The target is a DUF7832 domain-containing protein from Gammaproteobacteria: MIVRKYDDIDWHTGGDFPADLNASHARTHIALFLEWAIRRGHESDTLRSLHPDALHSIRQGKLSGKDLLAQCCDDKLTSDDLSETGNGFAQAYYEASYLEDYVDLSDDDLPTLYHEPYDQKKARDICEKLDARFHQWSKQLDHE

The starting binder is an antibody Fv: VH: QITLKESGPTLVKPTQTLTLTCTVSGFRLKKWDIHWIRQPPGKALEWLGVIWATDEKVYNAAFMSRLTITKDNSKNQVVLTMNNMDPVDTATYYCARLLPNIGSLPYWGQGTLVTVSS VL: DIQMTQSPSSLSASVGDRVTITCKASQDIRSWLAWYQQKPGKAPKLLIYDASIRKTGVPDRFSGSGYGTDFTFTISSLQPEDIATYFCQQYRSYPLTFGQGTKLEIK

The site is largely acidic. A helical stretch carries Glu95, Leu99, Glu100 and Val103, then leads into a loop bearing Asp108, while the target's N-terminal region contributes Arg4, Lys5, Trp11 and Asp16.

HC and LC mark the binder's heavy and light chains, each numbered sequentially; unmarked residues belong to the target. Every structure and outcome here is a computed prediction, with no lab measurement behind it. Each design builds on the best so far, the incumbent.

## Design 1: Asparagine in CDR-H1

The HC Arg28Asn variant seems, in prediction, to bind far less strongly than the start. Arginine forms a salt bridge with target Asp108, which the shorter, neutral asparagine cannot reproduce. That may explain the drop, though the variant yields no reliable binding geometry to inspect.

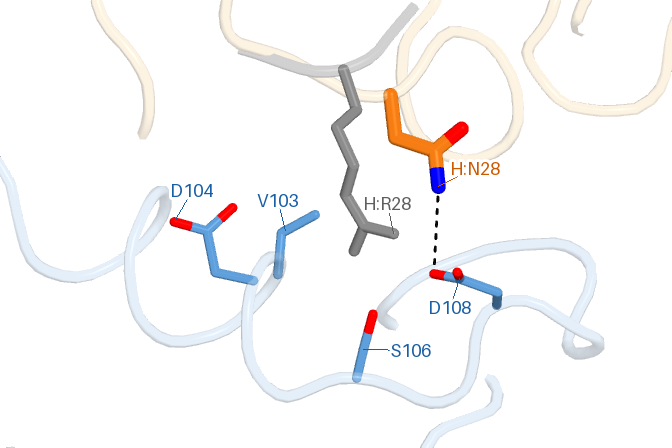
HC Arg28Asn, with the old side chain gray, the new one orange, and target Val103, Asp104, Ser106 and Asp108 blue. Each close-up shows one of several predicted models, with close polar atoms joined by dashes; some don't hold up in repeat predictions, and the text doesn't count them.

## Design 2: A lysine in each chain

With HC Leu99Lys + LC Arg92Lys, predicted engagement intensifies. HC Leu99 has no consistent partner, whereas its replacement rests against target Tyr114. LC position 92 goes from grazing Gly15 to a hydrogen bond between backbones. Either swap could be responsible, and both carry forward.

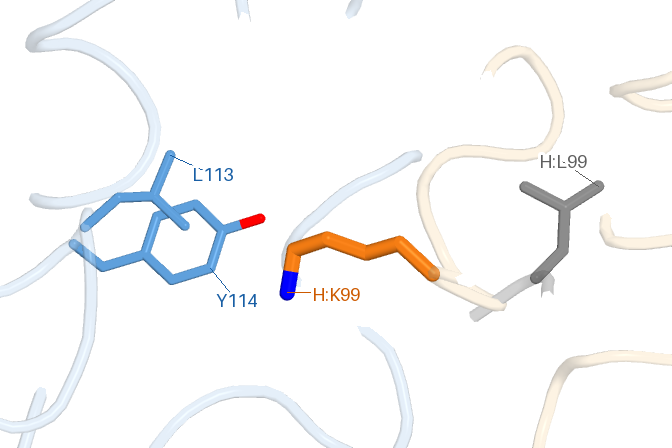
HC Leu99Lys beside target Leu113 and Tyr114, with the old binder overlaid on the new pose.

## Design 3: Shifting the charge

Predicted binding after HC Arg97Asn + HC Asn101Glu + LC Ile53Gln + LC Lys92Asn is sharply reduced, and no dependable pose emerges. In the incumbent, HC Arg97 pairs with target Glu100, and HC Asn101 hydrogen-bonds to Asp16 and the His12 backbone. Removing positive charges while adding a negative one plausibly suits this acidic surface poorly.

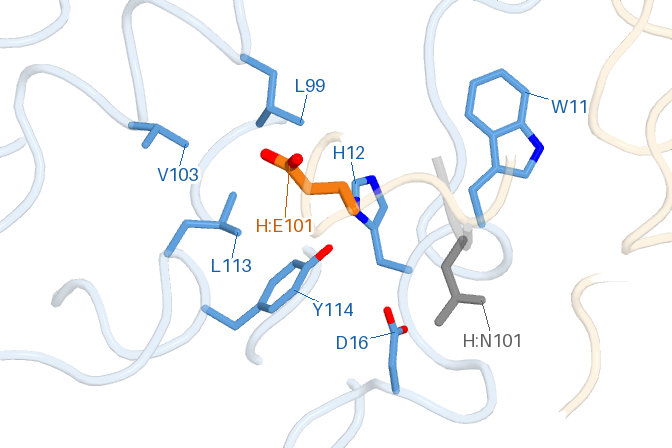
HC Asn101Glu overlaid on the earlier pose, among target residues including His12, Asp16 and Tyr114.

## Design 4: Conservative swaps

HC Phe27Tyr + HC Ile102Leu weakens predicted binding. Either ring at HC position 27 only brushes target Glu100. HC position 102 trades faint contacts with target Trp11, His12, Leu99 and Tyr114 for a faint one with Glu95. HC Lys31 also loses its Asp108 salt bridge, which may contribute.

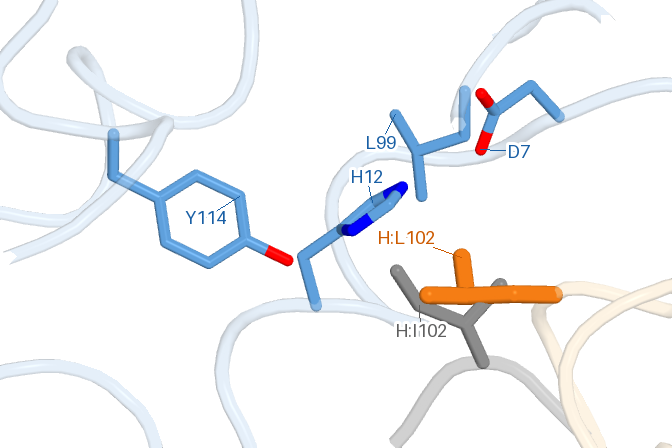
HC Ile102Leu with target Asp7, His12, Leu99 and Tyr114.

## Design 5: Proline in CDR-H3

The modelled HC Gly103Pro variant appears to bind more strongly than the incumbent, and replaces it. Neither residue contacts the target steadily, but HC Pro100 now meets Asp16 and HC Asn101 meets Tyr114. Proline restricts backbone motion, so it may hold its neighbours in a useful shape.

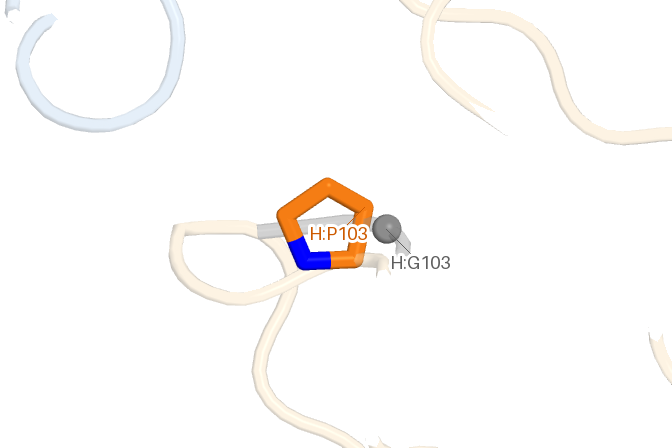
HC Gly103Pro, with no target residue close enough to draw.

## Design 6: Lysine for arginine

Predicted engagement wanes with HC Arg28Lys. The charge remains, but the Asp108 salt bridge gives way to a glancing contact with Asp104. HC Lys31 gains hydrogen bonds to the target backbone, apparently without compensating. Where the charge lands seems to matter.

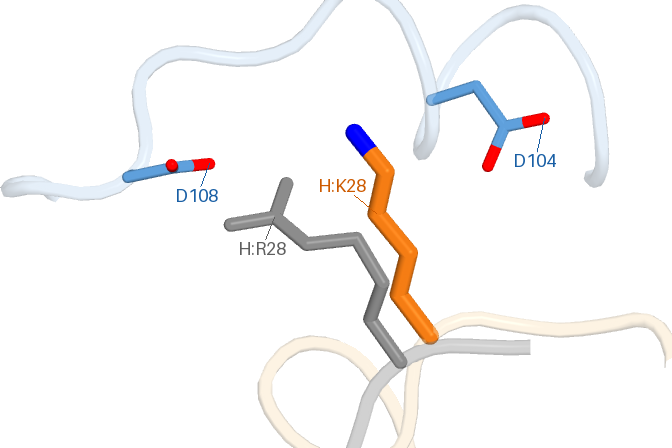
HC Arg28Lys near target Asp104 and Asp108.

## Design 7: Swaps across four loops

After HC Arg28Asn + HC Asn101Lys + LC Trp32Asn + LC Arg54Leu, computed binding falls steeply. At HC position 28, the Asp108 salt bridge becomes a hydrogen bond. HC position 101 gives up His12, Asp16 and Tyr114 for Trp11, and LC position 32 loses Asp10 and Gly14. LC Leu54 preserves the backbone bond to Arg4. No single loss can be blamed.

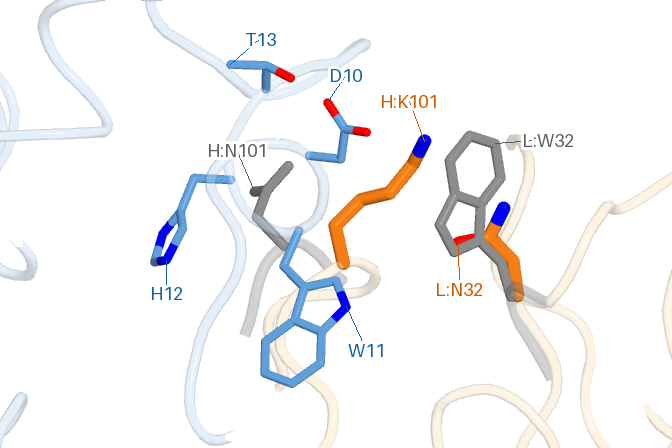
HC Asn101Lys + LC Trp32Asn near target Asp10, Trp11, His12 and Thr13, with the old binder overlaid on the new pose.

## Design 8: Both CDR3 loops

HC Pro100Phe + HC Asn101Asp + HC Leu105Gln + LC Tyr94Leu greatly weakens predicted binding and leaves the docking uncertain. In the incumbent, HC Leu105 touches Ala96, and the other replaced residues all touch Asp16. An aspartate placed beside that acid may repel it.

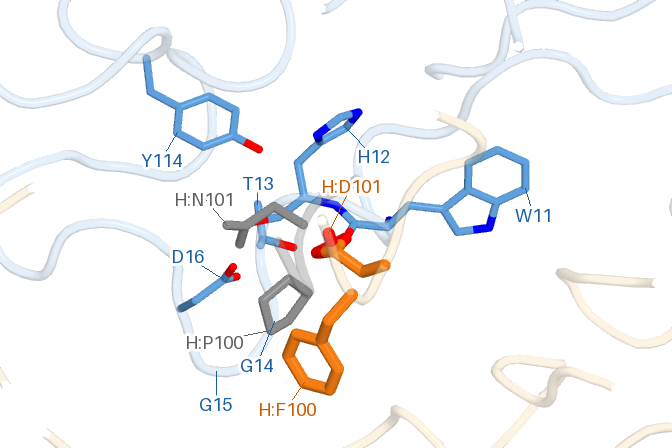
HC Asn101Asp + HC Pro100Phe with target Trp11 through Asp16 and Tyr114.

## Design 9: Tyrosine in CDR-H1

It seems from the prediction that HC Arg28Tyr binds much less strongly than the incumbent. The neutral ring skims Asp104, and the Asp108 salt bridge disappears. Like asparagine, it fares worse than lysine, suggesting that bulk cannot stand in for charge.

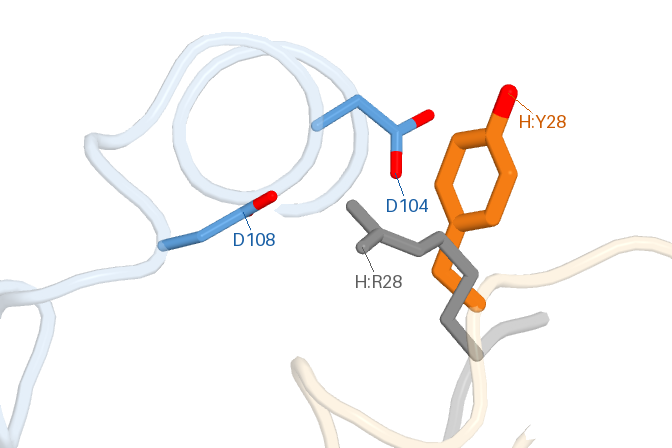
HC Arg28Tyr near target Asp104 and Asp108.

## Design 10: Redistributing aromatics

Modelled engagement declines with HC Phe27Leu + HC Trp52Met + LC Asp50Phe + LC Lys55Gly. LC Asp50 forms a salt bridge with Lys5 and a hydrogen bond with Trp11. Phenylalanine lies against Asp10 and Trp11 but supplies neither bond. This is a plausible cause, although the other swaps also remove marginal contacts.

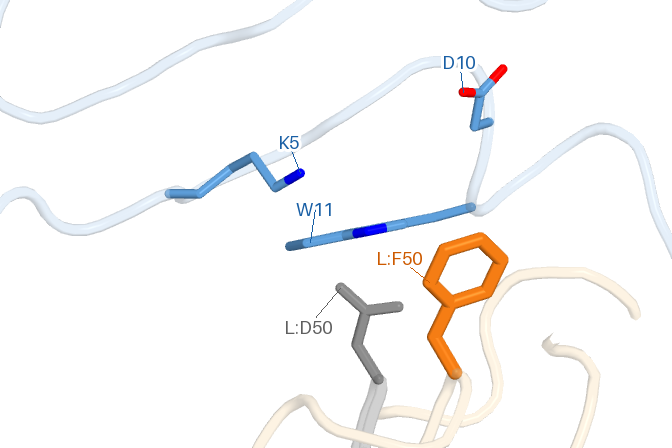
LC Asp50Phe with target Lys5, Asp10 and Trp11.

## Design 11: Glycine in CDR-L2

Predicted binding after LC Arg54Gly is reduced. The position's backbone hydrogen bond to target Arg4 vanishes. Since leucine keeps that bond in design 7, glycine's flexibility may be the problem.

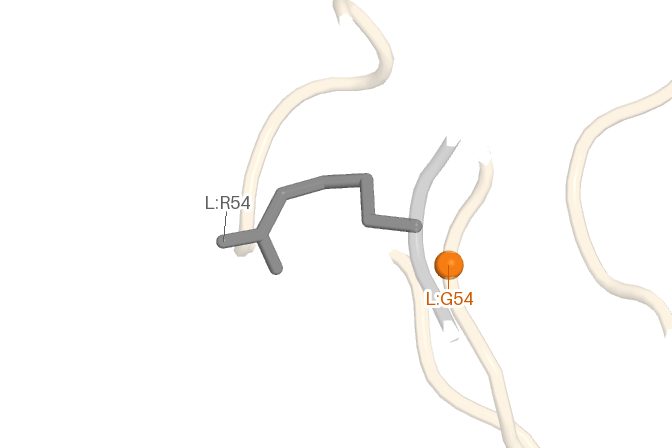
LC Arg54Gly, with no target residue near enough to show.

## Design 12: Leucine in CDR-L3

LC Tyr91Leu improves predicted binding and joins the incumbent. Tyrosine only grazes Gly15, and leucine has no lasting contact, so the benefit looks indirect. The binder shifts: HC Arg28 gains hydrogen bonds to the Val103 and Ser106 backbones, and HC Ile2 meets Glu100, although HC Lys31 loses its Asp108 salt bridge.

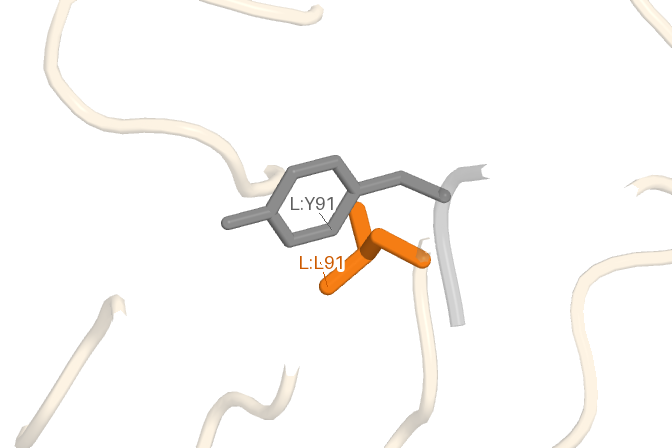
LC Tyr91Leu, with no target residue within drawing range.

## Design 13: All three heavy-chain loops

The HC Arg28Lys + HC Asp33Asn + HC Trp52Phe + HC Leu98Tyr variant seems, as modelled, to bind more strongly than the incumbent. All four swaps carry forward.

HC Asp33 sits near the like-charged target Asp16, and asparagine replaces that likely repulsion with a hydrogen bond. HC Phe52 keeps contact with Asp16 but drops Gly15, while HC Tyr98 remains peripheral. Unlike in design 6, HC Lys28 holds the Asp108 salt bridge, and it also bonds to the backbones of Val103, Asp104 and Ser106. Relief at Asp16 is an attractive explanation, but no design isolates it.

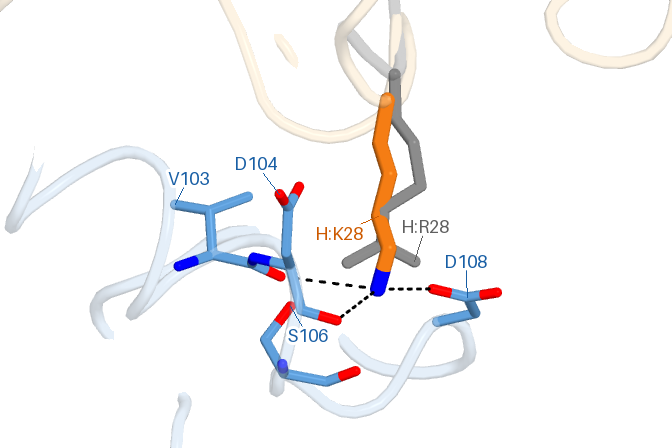
HC Arg28Lys with target Val103, Asp104, Ser106 and Asp108.

## Design 14: Valine and methionine

With HC Tyr107Val + LC Lys55Met, predicted engagement stays about level, and the incumbent stands. Valine gives up light contacts with Ala96 and Glu100, while methionine settles against Glu95, which lysine only brushes. These changes may be minor or may cancel.

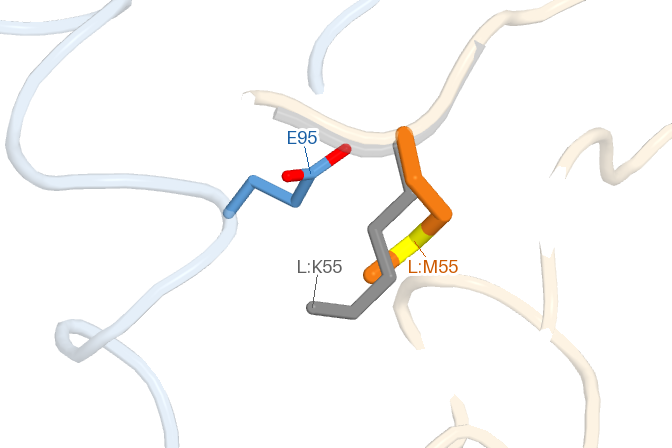
LC Lys55Met beside target Glu95.

## Design 15: Three lysines and a proline

Computed binding after HC Lys28Arg + HC Lys99Asn + HC Pro106Ala + LC Lys55Ala is greatly reduced. By now HC Lys99 forms a salt bridge with Glu100 and bonds to the Glu95 and Ala96 backbones; asparagine merely skims target Leu99. That loss is the leading suspect, though unproven, because HC Arg28 retains the Asp108 bridge and both alanines occupy positions with little or no contact.

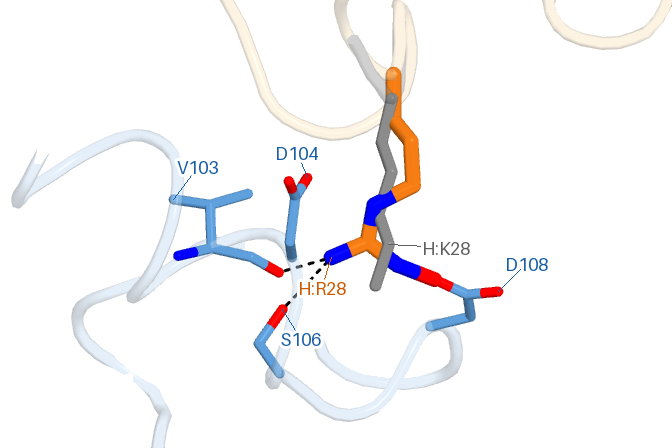
HC Lys28Arg with target Val103, Asp104, Ser106 and Asp108.

## Design 16: Lysine in CDR-L2

LC Thr56Lys has essentially no effect on predicted binding and is not kept. The backbone bond to Glu95 survives, while threonine's side-chain bond to it is exchanged for contact with Ala92. The added charge finds no salt bridge.

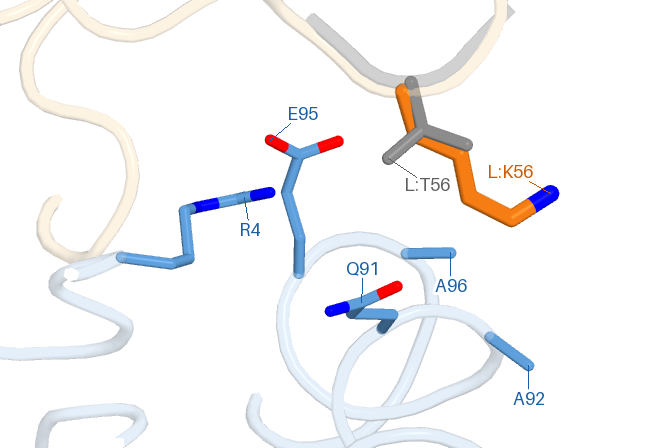
LC Thr56Lys near target Arg4, Gln91, Ala92, Glu95 and Ala96.

## What this target wants

The overall best is design 13, predicted to bind far more strongly than the start: VH: QITLKESGPTLVKPTQTLTLTCTVSGFKLKKWNIHWIRQPPGKALEWLGVIFATDEKVYNAAFMSRLTITKDNSKNQVVLTMNNMDPVDTATYYCARYKPNIPSLPYWGQGTLVTVSS VL: DIQMTQSPSSLSASVGDRVTITCKASQDIRSWLAWYQQKPGKAPKLLIYDASIRKTGVPDRFSGSGYGTDFTFTISSLQPEDIATYFCQQLKSYPLTFGQGTKLEIK

It carries HC Arg28Lys + HC Asp33Asn + HC Trp52Phe + HC Leu98Tyr + HC Leu99Lys + HC Gly103Pro + LC Tyr91Leu + LC Arg92Lys, and its interface is modelled with confidence.

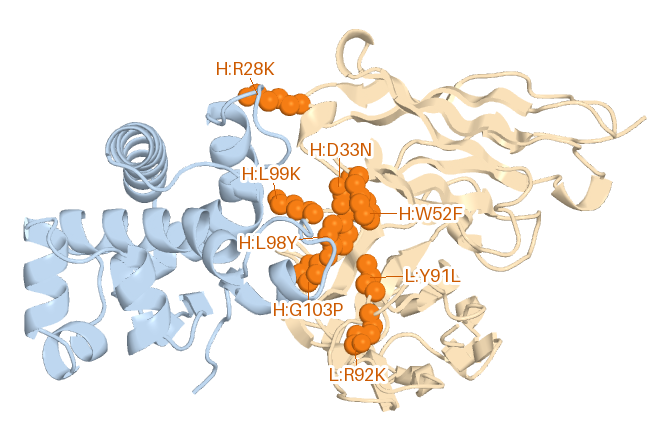
The final complex, with the target pale blue, the binder pale orange and the changed side chains as orange spheres.

The predictions favor positive side chains that reach specific acids: HC position 28 to Asp108, and HC Arg97 and HC Lys99 to Glu100. Around Asp16 they favor neutral hydrogen-bonding partners, HC Asn33 and LC Tyr94, while the acidic LC Asp50 suits Lys5 and Trp11. In the best model, HC Trp32 covers target Leu99 and Val103, LC Trp32 covers Trp11 and Gly14, and LC Tyr49 and LC Thr56 hydrogen-bond to Glu95. HC Pro103 and LC Leu91 appear to help through loop shape and positioning.

The predictions argue against neutral residues at HC position 28 and glycine at LC position 54. Less certainly, because the evidence comes from combined swaps, they also disfavor placing acids near Asp16 or removing the charged partners of Glu100 and Lys5.